The chemical problem on bacterial large ribosomal subunit protein uL24 is how to grip a patch of strands and loops where long, flexible lysine and arginine side chains lie beside small residues and exposed backbone. Any polar group that a binder covers there gives up water and needs a partner in return.

The target sequence was: MRRIRKGDAVAVISGAHKGATGKVLEVLVAKNRVRIEGVATVKRHLKPGRDQKVPQGGIIEKFGTIHMSNVLPIDPSTNKPTRVGFKTLEDGRKVRIAKRSGETLAE

The binder was an antibody Fv, starting from: VH: QITLKESGPTLVKPTQTLTLTCTFSGFSLSTDGYGISWIRQPPGKALEWLALILFNDSKFNNPSLKSRLTVTKDTSKNQVVLTMTNMDPVDTATYYCARIHPVYGLDYWGQGTLVTVSS VL: DIQMTQSPSSLSTSVGDRVTITCRASQGIENYLAWYQQKPGKAPKLLIYEASSLQSGVASRFSGSGSGTDFTFTISSLQPEDVATYFCQQGYKGLYTFGQGTKLEIK

In silico complex, binder last:
């Protein structure tokens, strides 16, 4: 069970991008990295006709990756970055919890 | 650059309702983890937290003032509105809005607006 | 409701002196404590977050320490521009409480 999932609200708590926040767009499990909307922005030059989504080409923005060790989910009940625990609900489902508040994080 | 500015009436009569607007720029409440907090300071006295609203519309009010406070936001206009009912001369204070950052806390503040409550 | 008690309420000292201000919480707040500087007619300025972390752009002569209930703010060598009122603030579990403030003056 992973502590950071696609769609999570997260904050960068260390490293070059400390203080950045955003939604997780992608989890790169093999590399232990995540891509966060609006964080570590790089510009890419696309030539016309190379990308179906941007057929005229041009300069686009892309978000780099951040190592998972530098990122914590934001606890919605306290609005603070939180370490993650896990618990099993009475129906047998395992869910993530915010360790300090005990509140369940969204799935 | 990040700025916040409070606007609204500077003179209010007892029992009236105060409405203050926080207009901000350089960030958006569509950004996960951001919020706006309202704080007041009577002349020469300590800061008192009033209420907050977060990006996901979560709201928290100071329990001692809970029934008097309403906070709302308009994310498209970069505005947050505080409404405080049944004003009394003891509510005379400078009212601030400040940005809530999930890591740094209240990292940017408006200049404040003095609200005087008198008959 | 968590009460914050600052000491002293006022302090008059000389340029170059070491200044110490304390803040005590009525219950444990871990490291969820911030220190602010407020000059007359101005909004508070965040100096220190998470009890001991220096905010970007803040001079290194300012520092903070402590955890739990007892916290200390220090100016290592007082400068003329440090004349201000200083506040502590707790943010434990989503409610904010400020200390009553310490007015710092130069002899």
């Amino acid at each position: 069970m992973r502590r950071i999932r696609k769609g999570d609200a997260v904050a960068v708590i260390s490293g070059a991008h400390k203080g950045a926040t955003g939604k997780v767009l992608e989890v790169l499990v093999a590399k232990n990295r995540v891509r966060i909307e609006g964080v570590a922005t790089v510009k890419r030059h696309l030539k016309p006709g190379r990308d179906q989504k941007v057929p005229q080409g041009g300069i686009i923005e892309k978000f780099g990756t951040i190592h998972m060790s530098n990122v914590l989910p934001i606890d919605p009940s306290t609005n603070k970055p939180t370490r993650v625990g896990f618990k099993t609900l009475e129906d047998g489902r395992k869910v993530r919890i915010a360790k300090r508040s005990g509140e369940t994080l969204a799935e | 650059q990040i700025t916040l500015k409070e606007s609204g009436p500077t003179l209010v009569k007892p029992t009236q309702t105060l409405t203050l607007t926080c207009t901000f720029s350089g960030f958006s409440l569509s950004t996960d983890g951001y919020g706006i907090s309202w704080i007041r300071q009577p002349p020469g006295k300590a800061l008192e937290w009033l209420a907050l609203i977060l990006f996901n519309d979560s709201k928290f009010n100071n329990p001692s003032l809970k029934s008097r406070l309403t906070v709302t936001k308009d994310t498209s206009k970069n505005q947050v509105v505080l409404t405080m009912t049944n004003m009394d001369p003891v509510d005379t204070a400078t009212y601030y809005c400040a940005r809530i950052h999930p890591v740094y806390g209240l990292d940017y503040w408006g200049q404040g607006t003095l609200v005087t409550v008198s008959s | 409701d968590i009460q914050m008690t600052q000491s002293p309420s006022s302090l008059s000292t000389s340029v170059g002196d070491r200044v110490t201000i304390t803040c005590r919480a009525s219950q444990g707040i871990e490291n969820y404590l911030a220190w602010y500087q407020q000059k007359p007619g101005k909004a508070p300025k965040l100096l220190i977050y998470e009890a001991s972390s220096l905010q970007s752009g803040v001079a290194s002569r300012f520092s903070g320490s402590g955890s739990g209930t007892d916290f200390t703010f220090t100016i290592s060598s007082l400068q003329p521009e440090d004349v201000a009122t200083y506040f502590c603030q707790q943010g434990y579990k989503g409610l904010y409480t400020f200390g009553q403030g310490t007015k710092l003056e130069i002899k």

The structures and outcomes were all computed rather than measured, so read every effect on binding as a prediction. Numbering is sequential along each chain. Binder residues are marked heavy or light, and all others belong to the target.

At the start, the heavy chain covered the strands around Gly19, Thr21, Ile74 and Asn79, while the light chain met Lys18, Lys80 and Arg100. Each design was made from the best design so far and compared with it.

In the model, heavy Y34Q/light Y49D appeared to leave the binder far worse at binding the target. Light Tyr49, a framework residue, had rested against Lys18 and hydrogen-bonded to it, whereas heavy Tyr34 in CDR-H1 had only grazed Thr21. The variant could not be placed reliably on the target. Aspartate might seem a natural partner for lysine, but it probably lacked the reach and surface of the ring, although the heavy substitution may have shared the blame.

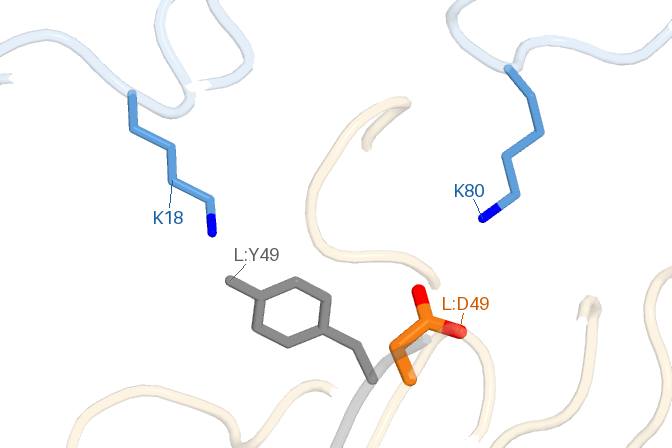
Light Y49D is shown with Lys18 and Lys80, with the old side chain gray, the new one orange and target residues blue. Each close-up shows one of several predicted models, with close polar atoms joined by dashes; the text counts only contacts that most of the models share.

The heavy D32N/G33N variant was predicted to bind much more weakly than the starting design. In CDR-H1, heavy Asp32 had lain against Ala9 and Gly22 and made a backbone hydrogen bond to Thr21, while the backbone of heavy Gly33 bonded to Asn79. No dependable complex emerged with the two asparagines. Adding a side chain at the glycine may have distorted this closely fitted loop, though the lost charge could also have mattered.

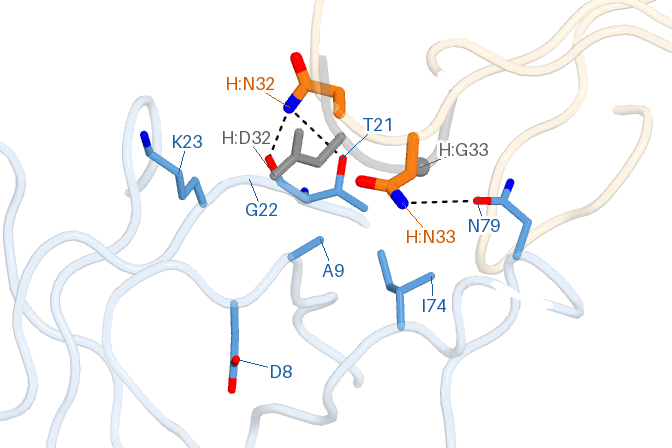
Heavy D32N/G33N is shown with Ala9, Thr21, Gly22, Lys23 and Asn79.

Next came light Y32D in CDR-L1, which appeared to greatly enhance modeled binding. The tyrosine had leaned on Lys80 and Arg100 and hydrogen-bonded to the arginine. Aspartate stayed against Lys80 and formed salt bridges with both, so the likely gain was a negative charge between two positive ones. Light Asn31 also picked up a hydrogen bond to Arg100, while light Gly91 lost its backbone bond to Lys80. This substitution was carried forward.

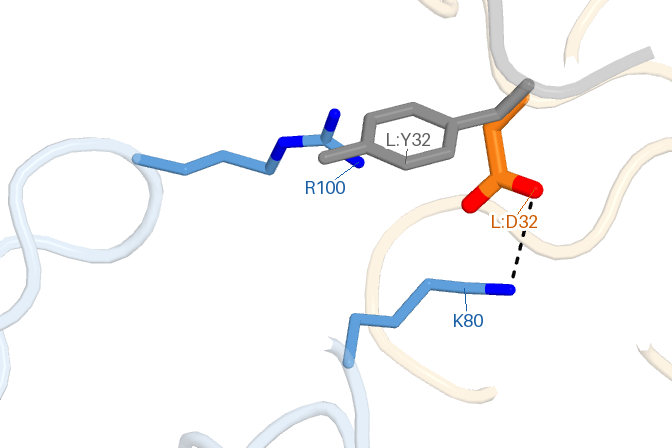
Light Y32D is shown with Lys80 and Arg100.

The binder bearing heavy D32K/light D32Y fell far short of the best design so far in the prediction. It had no well-defined binding position. Restoring the light tyrosine removed the acid that bridged Lys80 and Arg100, which alone could explain a large loss. The heavy lysine put a long, positive side chain where aspartate had fitted against Ala9 and Gly22, but its own cost could not be separated out.

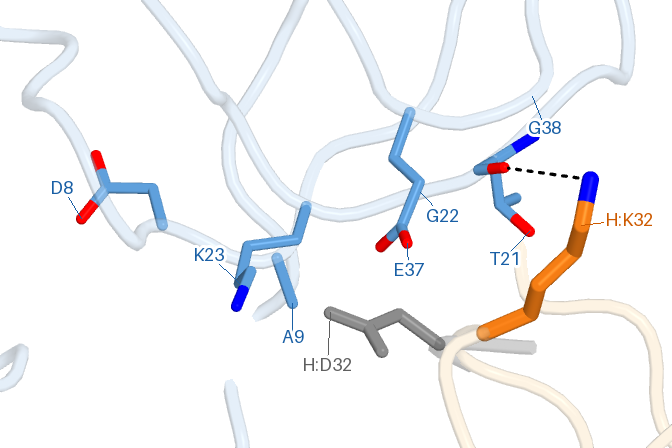
Heavy D32K is shown with Ala9, Thr21, Gly22 and Lys23.

Light E30R/Y49R left the modeled binder much worse at binding. Light Glu30 in CDR-L1 had formed a salt bridge with Arg100, and light Tyr49 had hydrogen-bonded to Lys18. The variant gave no trustworthy structure of the complex, but both substitutions introduced positive charge opposite positive target residues, so repulsion was a reasonable inference.

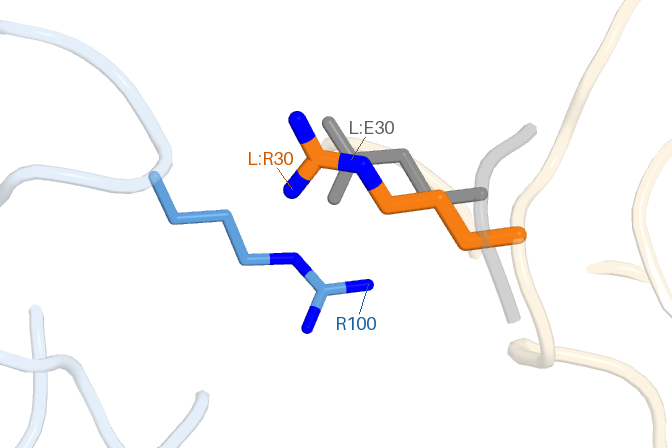
Light E30R is shown with Arg100.

Against the best design so far, heavy H101D/P102Q was computed to bind far more weakly. In CDR-H3, heavy His101 had sat against Gly19 and hydrogen-bonded to its backbone, and heavy Pro102 had nestled against Thr21 and Ile74. The new residues could not be positioned with confidence. Aspartate cannot reproduce histidine's flat ring or normally donate a side-chain hydrogen bond, and glutamine lacks proline's rigidity, so either might have spoiled the fit.

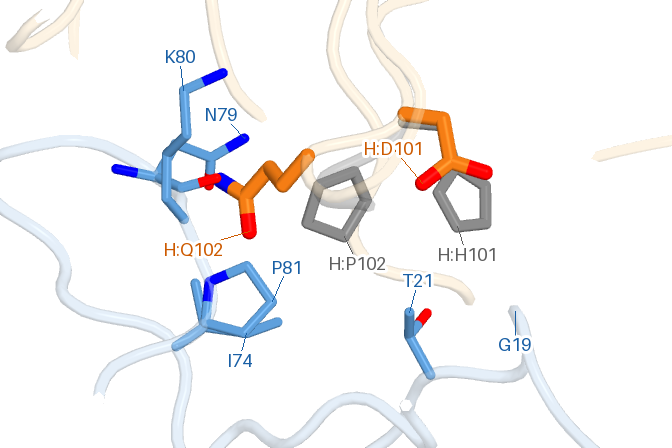
Heavy H101D/P102Q is laid onto the earlier design's pose, near Gly19, Thr21 and Ile74.

Another design carried light D32E, which appeared to impair binding severely in the model. Glutamate kept the salt bridges to Lys80 and Arg100 and added packing against Arg100. Elsewhere, light Tyr49 settled against Lys18 and light Asn31 lost its hydrogen bond to Arg100. Those contacts did not explain so large a drop. Perhaps the longer, more flexible side chain held the same charge in a poorer geometry.

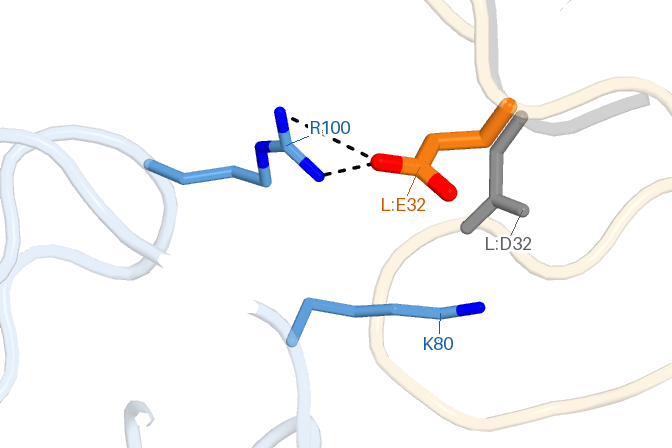
Light D32E is shown with Lys80 and Arg100.

The binder with heavy Y34E/I100E was predicted to underperform the best design so far by a wide margin. Heavy Tyr34 had only brushed Gly19 and Thr21, as heavy Ile100 in CDR-H3 had brushed Asn79, so there was little direct contact to lose. Even so, no convincing complex formed. These residues may have supported the loops in a way that two charged side chains could not.

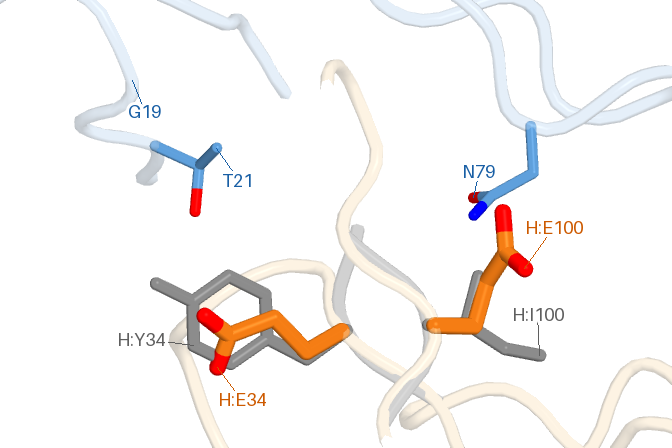
Heavy Y34E/I100E is laid onto the earlier design's pose, near Gly19, Thr21 and Asn79.

In the model, heavy Y34M/light G91D appeared to make the binder better at binding. Light Gly91 in CDR-L3 had by then been making only slight contact with Lys80, and aspartate turned this into a salt bridge. Heavy Met34 merely skimmed Thr21, and light Asn31 lost its bond to Arg100. The new charge pair was the more obvious explanation, but neither substitution was tested alone. Both were carried forward.

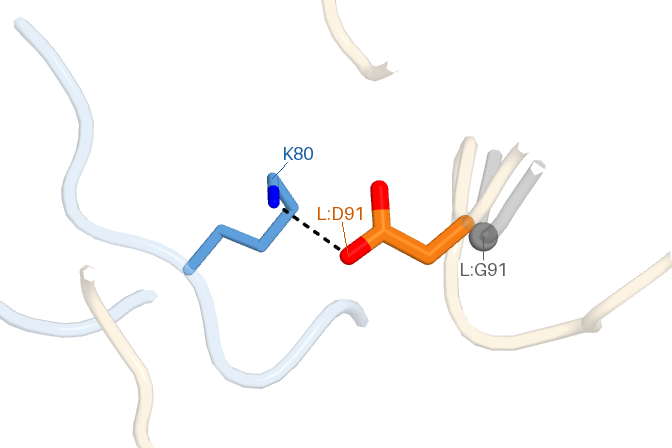
Light G91D is shown with Lys80.

The heavy G33V/H101D variant was expected to bind much more weakly than this new best design. The substitutions fell on the residues that hydrogen-bonded to Asn79 and to the backbone of Gly19, and the variant's placement was uncertain. Branched valine may have crowded a spot suited to glycine, and aspartate may have been a poor replacement for the histidine ring.

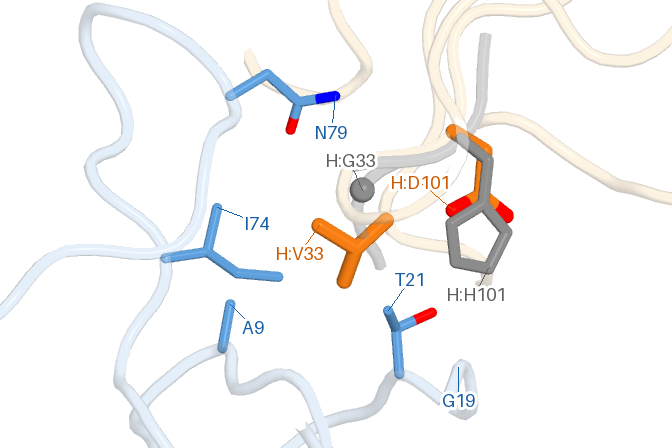
Heavy G33V/H101D is shown with Gly19, Thr21 and Asn79.

Modeled next was heavy S58R/light D32S, which appeared to enhance binding. Heavy Ser58 in CDR-H2 had made no lasting contact, whereas arginine reached Pro76, lay against it and hydrogen-bonded to its backbone. Light Ser32 traded the aspartate's salt bridges for a hydrogen bond to Arg100, and light Tyr92 came to rest on that arginine. With light Asp91 now pairing with Lys80, the acid at light 32 may have become dispensable. The two effects were not separated, and both substitutions were kept.

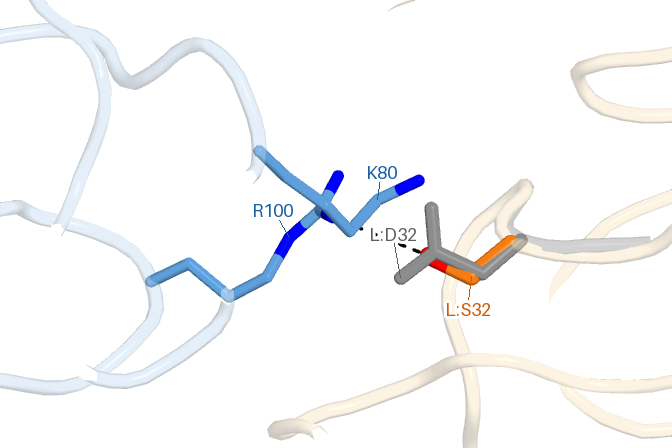
Light D32S is shown with Lys80 and Arg100.

The binder bearing light G94L performed much like the best design so far in the prediction. At this CDR-L3 position, leucine packed against Thr78, which glycine had hardly reached, but light Ser32 and light Tyr92 both lost their contacts with Arg100. The gain and the losses may have cancelled, and glycine stayed.

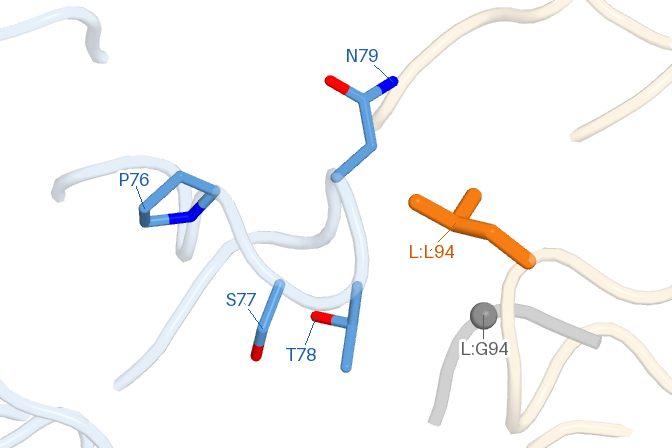
Light G94L is shown with Pro76, Ser77, Thr78 and Asn79.

Light E30Y/D91Q left the modeled binder far worse at binding. Light Tyr30 lay against Arg100 without the glutamate's salt bridge, and light Gln91 scarcely met Lys80, where aspartate had formed another. Light Ser32 and light Tyr92 also let go of Arg100. The simplest reading was that neutral side chains could not replace both acids at once.

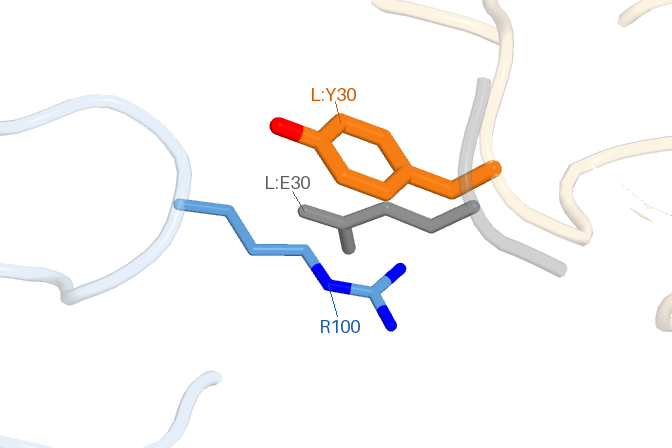
Light E30Y is shown with Arg100.

Heavy D32E/light Y92I and the best design so far were predicted to bind about equally. Heavy Glu32 preserved the contacts with Ala9, Gly22 and Thr21, but only packed against Lys23, with which the aspartate had by then formed a salt bridge. Light Ile92 in CDR-L3 lost the tyrosine's contact with Arg100. Neither lost interaction seemed essential, and the pair was not adopted.

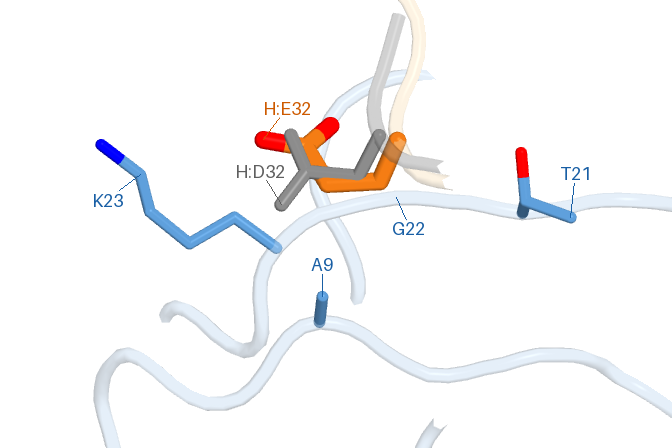
Heavy D32E is shown with Ala9, Thr21, Gly22 and Lys23.

Then came heavy R58I/light Y92R, which appeared to impair computed binding sharply. Heavy Ile58 still touched Pro76 but could not hydrogen-bond to its backbone as arginine had. Light Arg92 lay against Arg100 like the tyrosine before it, now bringing two positive charges together. The missing bond, the repulsion or both could have been responsible.

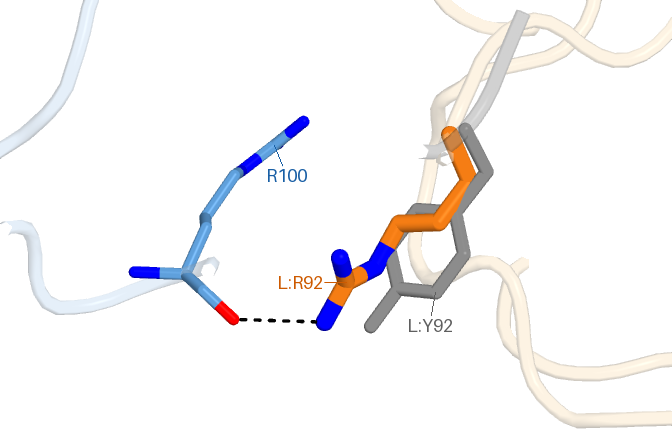
Light Y92R is shown with Arg100.

The binder carrying heavy R58N/light L95S roughly matched the best design so far in the model. Heavy Asn58 gave up the packing against Pro76 but kept the hydrogen bond to its backbone, suggesting that the bond mattered more than arginine's size or charge. Light position 95 in CDR-L3 made no persistent contact as either leucine or serine. Neither substitution was retained.

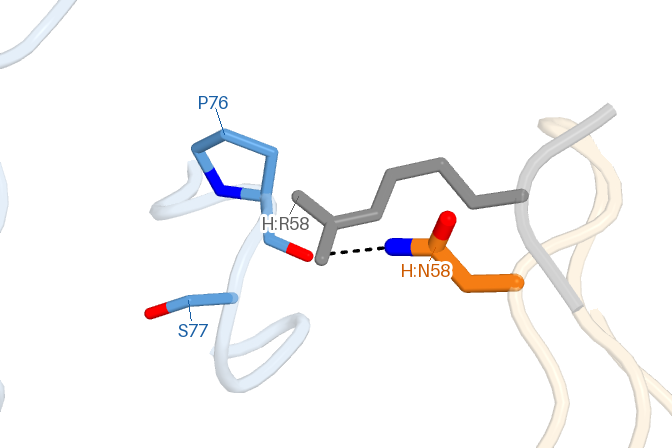
Heavy R58N is shown with Pro76 and Ser77.

Heavy P102Q on its own appeared to leave the modeled binder far worse at binding. The proline had fitted against Thr21 and Ile74, and with glutamine no reliable bound arrangement was found. This substitution was therefore enough for a large loss without heavy H101D, probably because proline both shaped CDR-H3 and supplied a compact nonpolar surface.

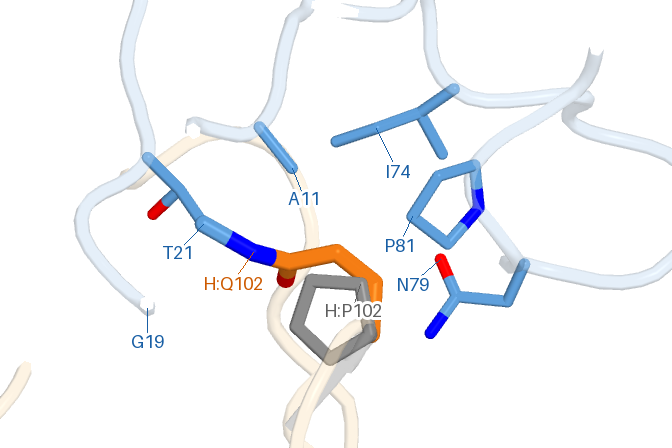
Heavy P102Q is shown with Gly19, Thr21, Ile74 and Pro81.

The best design overall carried heavy Y34M/S58R and light Y32S/G91D. It was predicted to bind far better than the start, with a confidently modeled interface.

Its sequence was: VH: QITLKESGPTLVKPTQTLTLTCTFSGFSLSTDGMGISWIRQPPGKALEWLALILFNDRKFNNPSLKSRLTVTKDTSKNQVVLTMTNMDPVDTATYYCARIHPVYGLDYWGQGTLVTVSS VL: DIQMTQSPSSLSTSVGDRVTITCRASQGIENSLAWYQQKPGKAPKLLIYEASSLQSGVASRFSGSGSGTDFTFTISSLQPEDVATYFCQQDYKGLYTFGQGTKLEIK

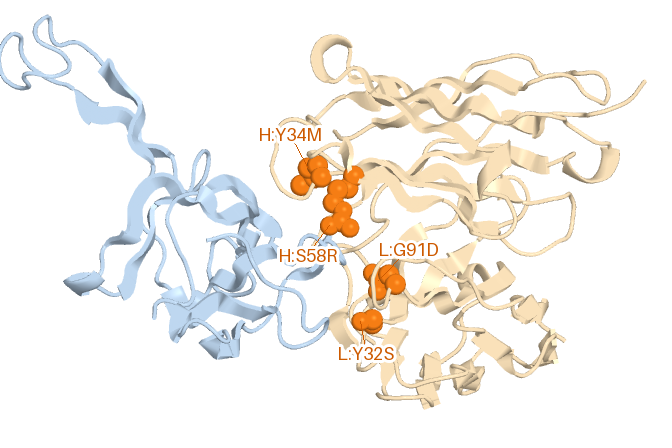
The whole final complex is shown with the target pale blue, the binder pale orange and the side chains that differ from the start as orange spheres.

For this target, the predictions favored well-placed acids on the light chain, with light Glu30 facing Arg100 and light Asp91 facing Lys80, alongside light Tyr49 at Lys18. Light 32 did best with a short polar side chain: aspartate far outdid tyrosine and glutamate, and serine served once light Asp91 and heavy Arg58 were present.

On the heavy chain, they favored a close fit to the strands: an acid at heavy 32 over Ala9 and Gly22, heavy Gly33 at Asn79, heavy His101 at Gly19 and, on the most direct evidence, heavy Pro102 against Thr21 and Ile74. Heavy 58 appeared to want a hydrogen-bond donor, arginine or asparagine, for the backbone of Pro76. The things to avoid, judged mostly from paired substitutions, were positive charge opposite Lys18 or Arg100, removing the light 30 and light 91 acids together, placing acids at heavy 34 and heavy 100, and adding bulk at heavy Gly33.